# Nanobody substitutions against an orphan protein from Vibrionaceae

The target is an orphan protein from the bacterial family Vibrionaceae, or possibly one domain of it.

Target sequence: MGSAATVPEEMKLNVICRLEPGCLGPEGASKIDDFCQYILDEMNALNSGFISLAVVPRNDKSLPEMQFNMSGRKLTRDQAGKYLEKFDKSIDDFEGELEGKLEVLIDKFMGY

The binder is a 112-residue nanobody, numbered sequentially rather than by an antibody scheme.

Starting sequence: EVQLVESGGGLVQAGGSLRLSCVASGITSRPFILAWYRQPPGNERDWVATILGGDTSYADSVKGRFTVSRDNAKNTLYLQMNSLEPEDTATYYCWDFDHEIWGQGTLVTVSS

In silico complex, binder last:
Amino acid sequence: MGSAATVPEEMKLNVICRLEPGCLGPEGASKIDDFCQYILDEMNALNSGFISLAVVPRNDKSLPEMQFNMSGRKLTRDQAGKYLEKFDKSIDDFEGELEGKLEVLIDKFMGY
Amino acid sequence: EVQLVESGGGLVQAGGSLRLSCVASGITSRPFILAWYRQPPGNERDWVATILGGDTSYADSVKGRFTVSRDNAKNTLYLQMNSLEPEDTATYYCWDFDHEIWGQGTLVTVSS
């Protein structure tokens, strides 16, 4: 039964979403830190007893836009998907919800 | 109904070794994620090691001394503990993430 599932902290899926500054237009590099701060409360709504989400600027281009960890170890996307299946979530749906929320927040932040 | 039973604990001198076992029964599917935790006397339960598929992770305090492994045919999770120190004294528990259950624990006492 997964509807209020809570796991020990080390067993949570840690999701790091790194945002390219270009998502905020040509001046994105100067805005990305403020944007990531602006969206904190909305992104916290995606946290749960089994997911810990961080949305940060992608300052190091060698790092991926989406990274999954557990117990201090990097997971593949397939492994993260298997994890989420135990809580009746698909990784595609999770990523889509995240992208959708980010699109709305970008529009609000930019005044569109 | 899934149950986990740890065994292999006991009294050992510092520098010694022990191998803990965690046997699962009532399993209908092979666990994806298994972990060891320990609770020192009078303290909170601490993470020790995780095995996820074939990948392993360790707390800094046990790296290089402890090895987690599994035997899928026997539904058994192992913790090989070498170079034991008095600070390793604790009740050791296995955790099956997939079925969300803890074992009963097995006591390890390391004397100086």

The site considered here combines two stretches of the target, Ala5 to Met11 and Met70 to Phe87, each partly loop and partly helix. Nothing was measured: all structures and effects on binding are predictions.

Each trial makes one substitution in the parent, the best design so far. The first parent is the starting nanobody, which has no reliably predicted position on the target.

## 1. Phenylalanine 32 to tyrosine

The substitution adds a hydroxyl to a CDR1 ring with no established contacts. Computed binding is essentially unchanged, the placement remains uncertain, and the parent is kept.

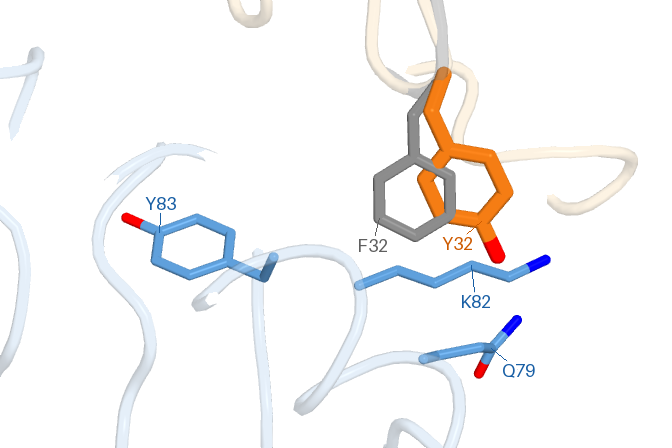
Phenylalanine 32 to tyrosine near target Gln79, Lys82 and Tyr83, with the old side chain gray, the new one orange and target residues blue. The close-ups each come from a single predicted structure, whose polar contacts are dashed; the text counts only contacts that most of the models share.

## 2. Leucine 52 to arginine

A hydrophobic CDR2 side chain, its partners unknown, becomes longer and positively charged. Computed binding goes down, and no dependable complex emerges to explain why.

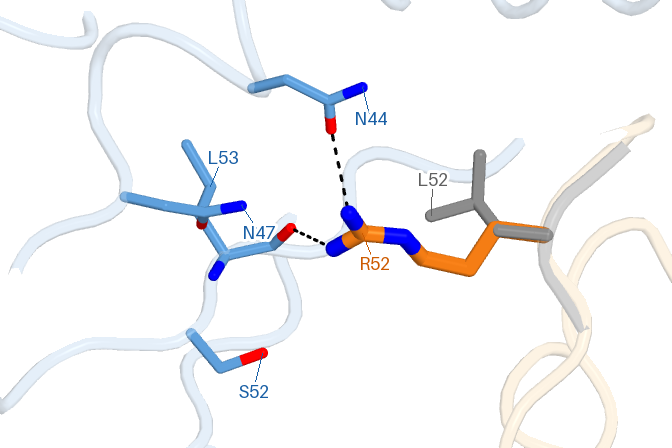
Leucine 52 to arginine near target Asn44, Asn47, Ser52 and Leu53, with the parent superposed on the new pose.

## 3. Phenylalanine 32 to arginine

Here the CDR1 ring gives way to a flexible cation. Computed binding goes down, with the nanobody's position still unresolved.

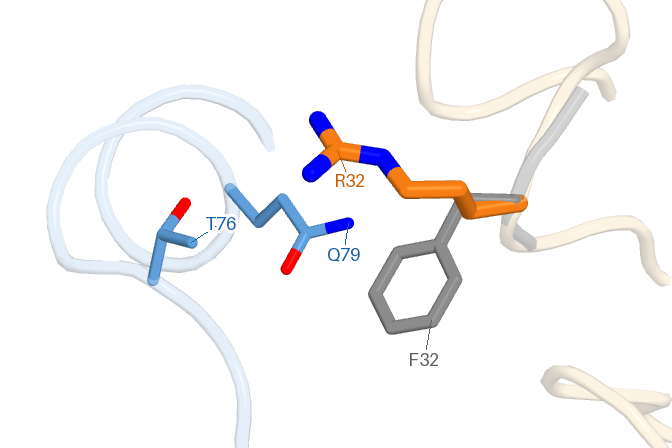
Phenylalanine 32 to arginine near target Thr76 and Gln79, with the parent superposed on the new pose.

## 4. Phenylalanine 97 to alanine

In CDR3, another ring without assigned contacts is cut back to a methyl group. This lowers computed binding, though neither structure is reliable enough to show a cause.

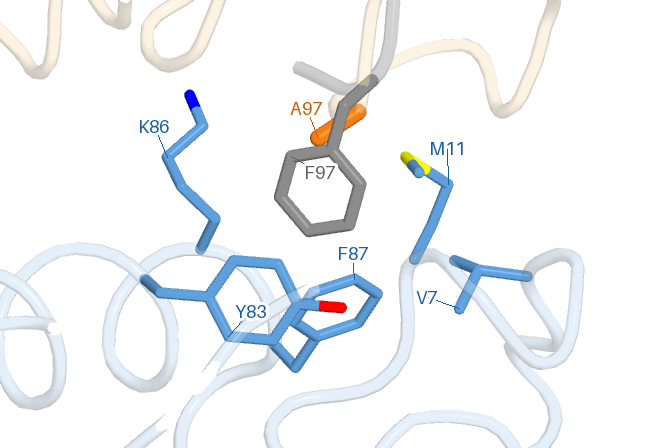
Phenylalanine 97 to alanine near target Val7, Met11, Tyr83, Lys86 and Phe87.

## 5. Phenylalanine 32 to alanine

The same truncation is applied in CDR1. Computed binding goes down, and the docking stays ambiguous.

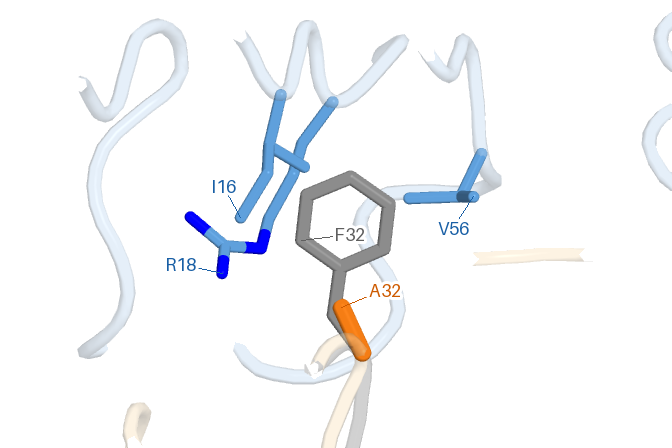
Phenylalanine 32 to alanine near target Ile16, Arg18 and Val56, with the parent superposed on the new pose.

## 6. Phenylalanine 97 to tyrosine

The CDR3 ring is retained and given a polar tip. Computed binding falls, with no trustworthy contacts to account for it.

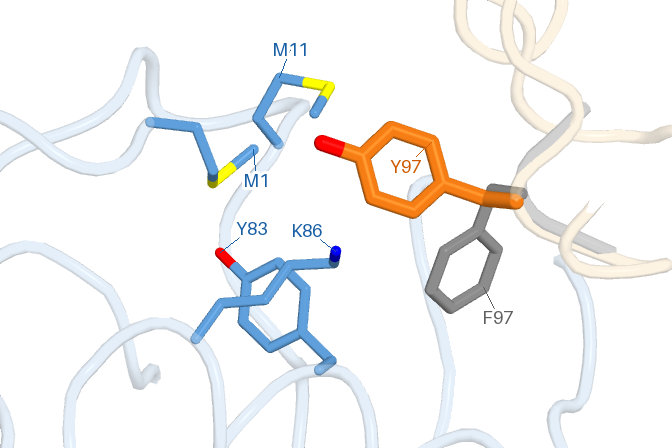
Phenylalanine 97 to tyrosine near target Met1, Met11, Tyr83 and Lys86, with the parent superposed on the new pose.

## 7. Phenylalanine 32 to isoleucine

This CDR1 substitution keeps hydrophobicity but removes aromaticity. Computed binding goes down, again without a settled placement. Since only tyrosine matches phenylalanine among the four replacements, the position may prefer an aromatic ring.

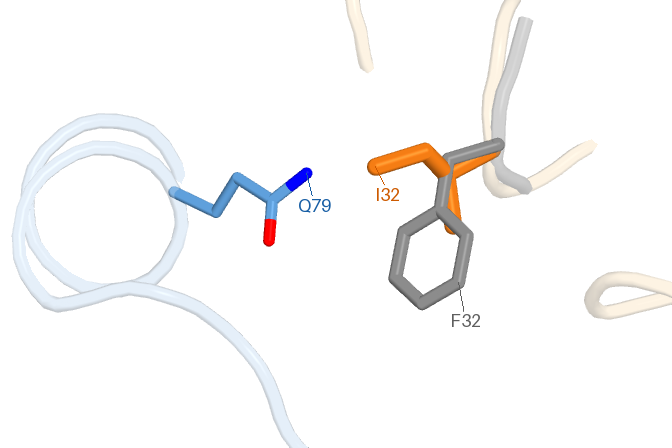
Phenylalanine 32 to isoleucine near target Gln79, with the parent superposed on the new pose.

## 8. Aspartate 98 to tyrosine

A short CDR3 acid with no known partner becomes a bulky, neutral ring. The result is lower computed binding, and the complex is too uncertain to interpret.

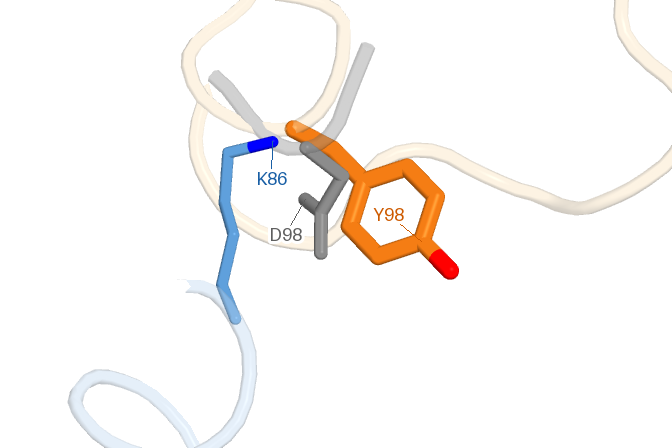
Aspartate 98 to tyrosine near target Lys86.

## 9. Serine 57 to histidine

An imidazole replaces a small CDR2 hydroxyl whose surroundings are undefined. Computed binding goes down, and no credible binding mode appears.

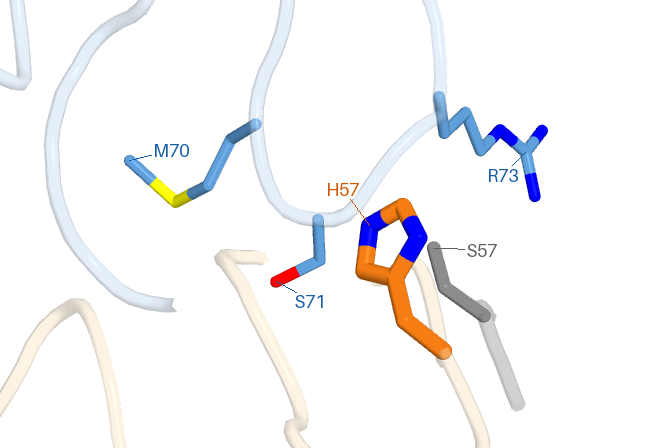
Serine 57 to histidine near target Met70, Ser71 and Arg73.

## 10. Isoleucine 33 to serine

A branched hydrocarbon in CDR1, also without assigned contacts, becomes small and polar. Computed binding drops and the placement stays doubtful. None of these ten substitutions is carried forward.

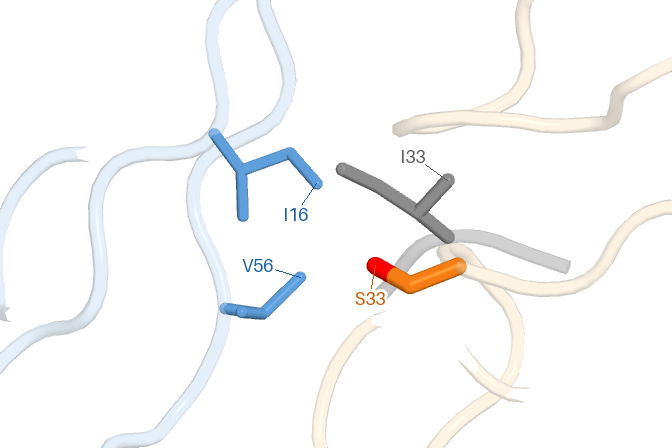
Isoleucine 33 to serine near target Ile16 and Val56, with the parent superposed on the new pose.

## 11. Glycine 53 to glutamate

Gly53 in CDR2 has neither a side chain nor established contacts, and the substitution supplies a carboxylate. Computed binding goes up sharply, and this design becomes the parent.

The nanobody now adopts a well-defined position, in which Glu53 forms a salt bridge with target Lys82 and a hydrogen bond with target Gln79. Both lie on one face of a helix, and engaging them together probably anchors CDR2 and favors one orientation over its alternatives.

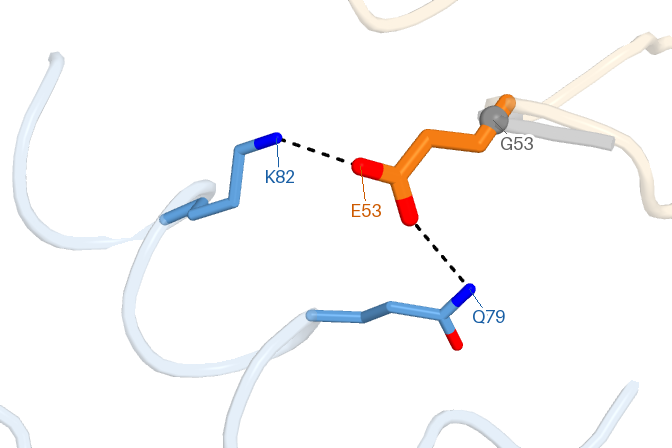
Glycine 53 to glutamate near target Gln79 and Lys82.

## 12. Isoleucine 33 to phenylalanine

In the new parent, Ile33 of CDR1 rests against target Met70 and Tyr83. With phenylalanine in its place, computed binding goes down steeply, so isoleucine stays.

The defined pose is lost, perhaps because the ring is too large for the space. Serine also did worse on the starting design, which suggests that this position needs a medium-sized hydrophobic group.

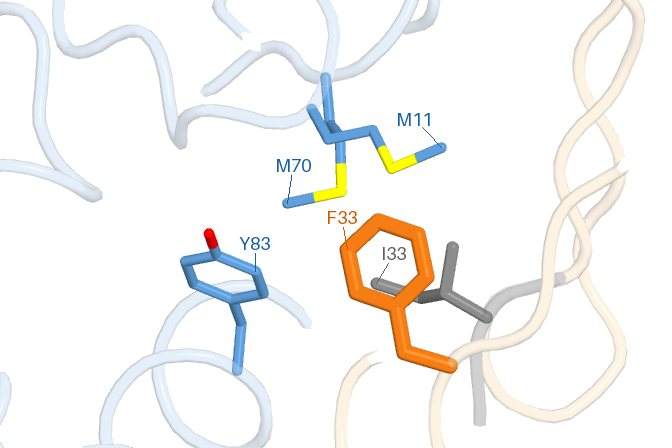
Isoleucine 33 to phenylalanine near target Met11, Met70 and Tyr83.

## 13. Phenylalanine 97 to methionine

Phe97 of CDR3 lies against target Tyr83, Lys86 and Phe87, and methionine is a more flexible hydrophobic substitute. Computed binding goes down, and the parent is retained.

Met97 touches only target Tyr83 and Met11, and binder Ile33 also reaches Met11. Around target Lys86, binder Glu100 loses its packing and salt bridge, while binder Asp98 gains both and gives up a backbone hydrogen bond. These mixed changes leave the cause unclear.

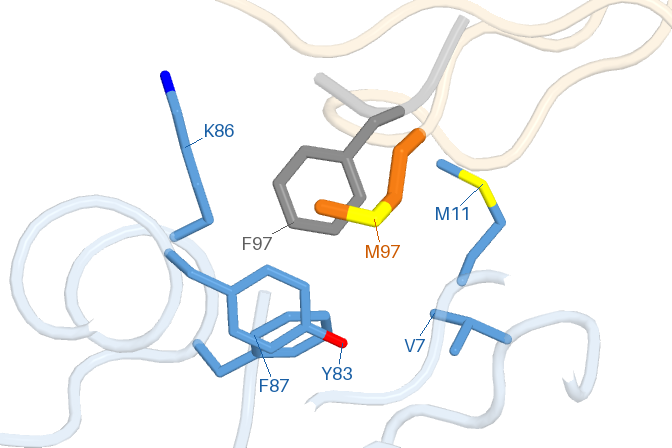
Phenylalanine 97 to methionine near target Val7, Met11, Tyr83, Lys86 and Phe87.

## 14. Aspartate 55 to asparagine

Asp55 in CDR2 sits against target Arg73 and hydrogen-bonds to target Gln79. Asparagine keeps its shape without the charge. Computed binding declines, and aspartate is kept.

Asn55 merely grazes Gln79 and no longer rests on Arg73. Attraction to the arginine may help hold the aspartate in position, even without a salt bridge.

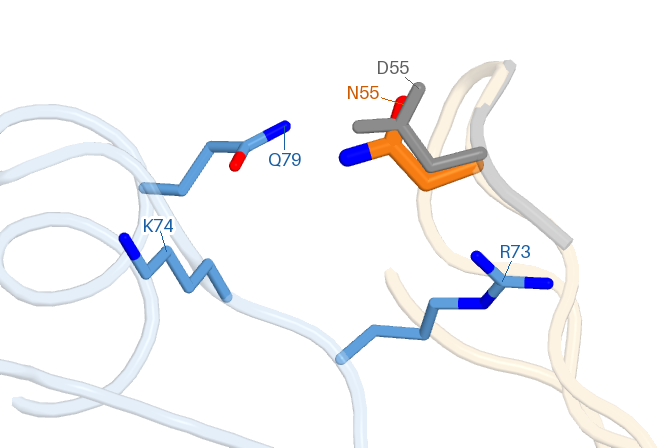
Aspartate 55 to asparagine near target Arg73, Lys74 and Gln79.

## 15. Glutamate 100 to arginine

Glu100 in CDR3 contacts target Lys86 and forms a salt bridge with it, and arginine reverses the charge. Computed binding goes up, making this the new parent.

Arg100 hydrogen-bonds to the backbone of target Ala4 and Lys86 and lies against target Val7 and Phe87. Binder Asp98 takes over the salt bridge to Lys86, losing its backbone hydrogen bond, and binder Phe32 also meets that lysine. The gain plausibly arises because the long arginine links both stretches of the site while a neighboring acid preserves the ion pair.

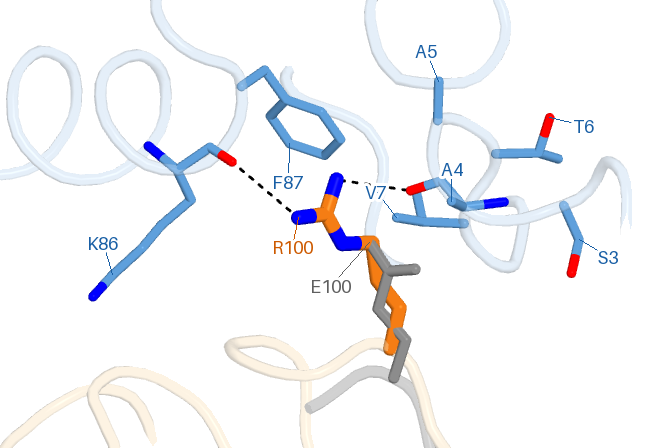
Glutamate 100 to arginine near target Ala4, Val7, Lys86 and Phe87.

## 16. Phenylalanine 97 to asparagine

The CDR3 ring that contacts target Tyr83, Lys86 and Phe87 is exchanged for a small amide. Computed binding goes up, and the substitution is carried forward.

Asn97 touches only target Met11, and binder Asp98 now packs against target Lys86 as binder Phe32 leaves it. The contacts do not explain the gain, since Met97 also reached Met11 and brought Asp98 against Lys86. Alanine, tyrosine and methionine all did worse in earlier parents, so the benefit may be specific to asparagine or depend on Arg100.

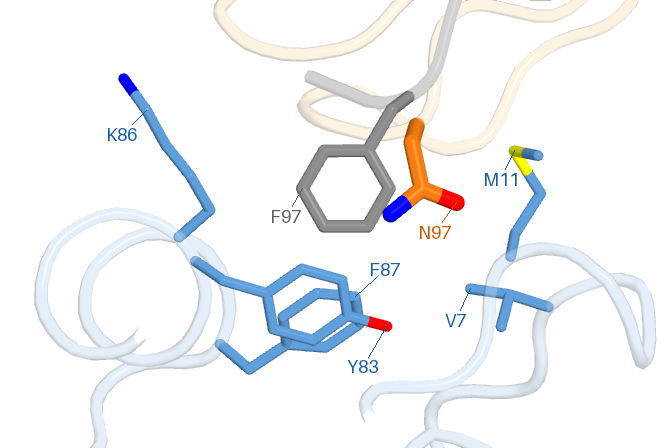
Phenylalanine 97 to asparagine near target Val7, Met11, Tyr83, Lys86 and Phe87.

## 17. Tryptophan 95 to isoleucine

Trp95 in CDR3 covers target Val7, Pro8 and Met11, and isoleucine offers a smaller hydrophobic surface. Computed binding goes down markedly, and the parent stands.

The nanobody can no longer be placed reliably. The broad indole probably spans this nonpolar patch in a way that a compact side chain cannot.

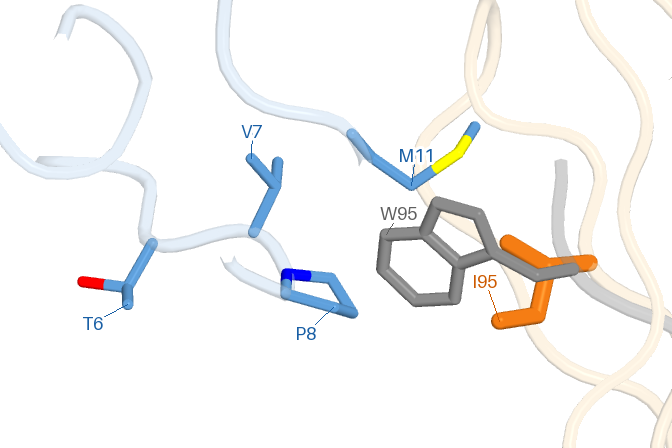
Tryptophan 95 to isoleucine near target Thr6, Val7, Pro8 and Met11.

## The resulting design and the target's preferences

The best design, from trial 16, carries Glu53, Asn97 and Arg100. Its computed binding is far above that of the start, and its interface is predicted with confidence.

Final sequence: EVQLVESGGGLVQAGGSLRLSCVASGITSRPFILAWYRQPPGNERDWVATILEGDTSYADSVKGRFTVSRDNAKNTLYLQMNSLEPEDTATYYCWDNDHRIWGQGTLVTVSS

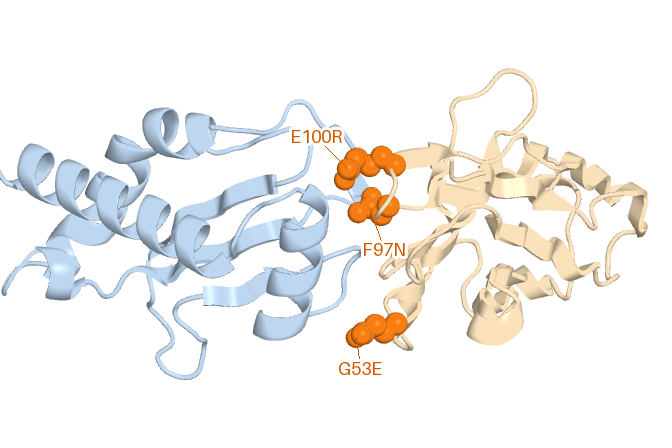
The final complex, with the target pale blue, the nanobody pale orange and the side chains that differ from the start as orange spheres.

The predictions favor acidic binder residues facing the target's basic ones: Glu53 at Lys82, Asp55 beside Arg73 and Gln79, and Asp98 at Lys86. Glu53 brings the largest computed gain. At binder position 100 they favor arginine, which in the final model touches target Ala5, Val7 and Phe87 and hydrogen-bonds to the Lys86 backbone. At position 97 they favor asparagine in this setting.

The hydrophobic contacts appear to need matched shapes: binder Trp95 over target Val7, Pro8 and Met11, binder Ile33 against target Met70 and Tyr83, and an aromatic at binder position 32 along target Gln79, Lys82 and Tyr83. Binder Leu52 adds packing on target Met70, Leu75 and Gln79, and binder Ser57 hydrogen-bonds to the backbone of target Ser71. The framework residues Tyr37, Trp47 and Trp102 also meet the target, though none was varied.

The predictions argue most strongly against shrinking Trp95 or enlarging Ile33, and also against neutralizing Asp55. With less certainty, because those trials lacked a defined pose, they disfavor removing the ring at binder position 32, placing arginine at 52, or adding bulky rings at 57 and 98.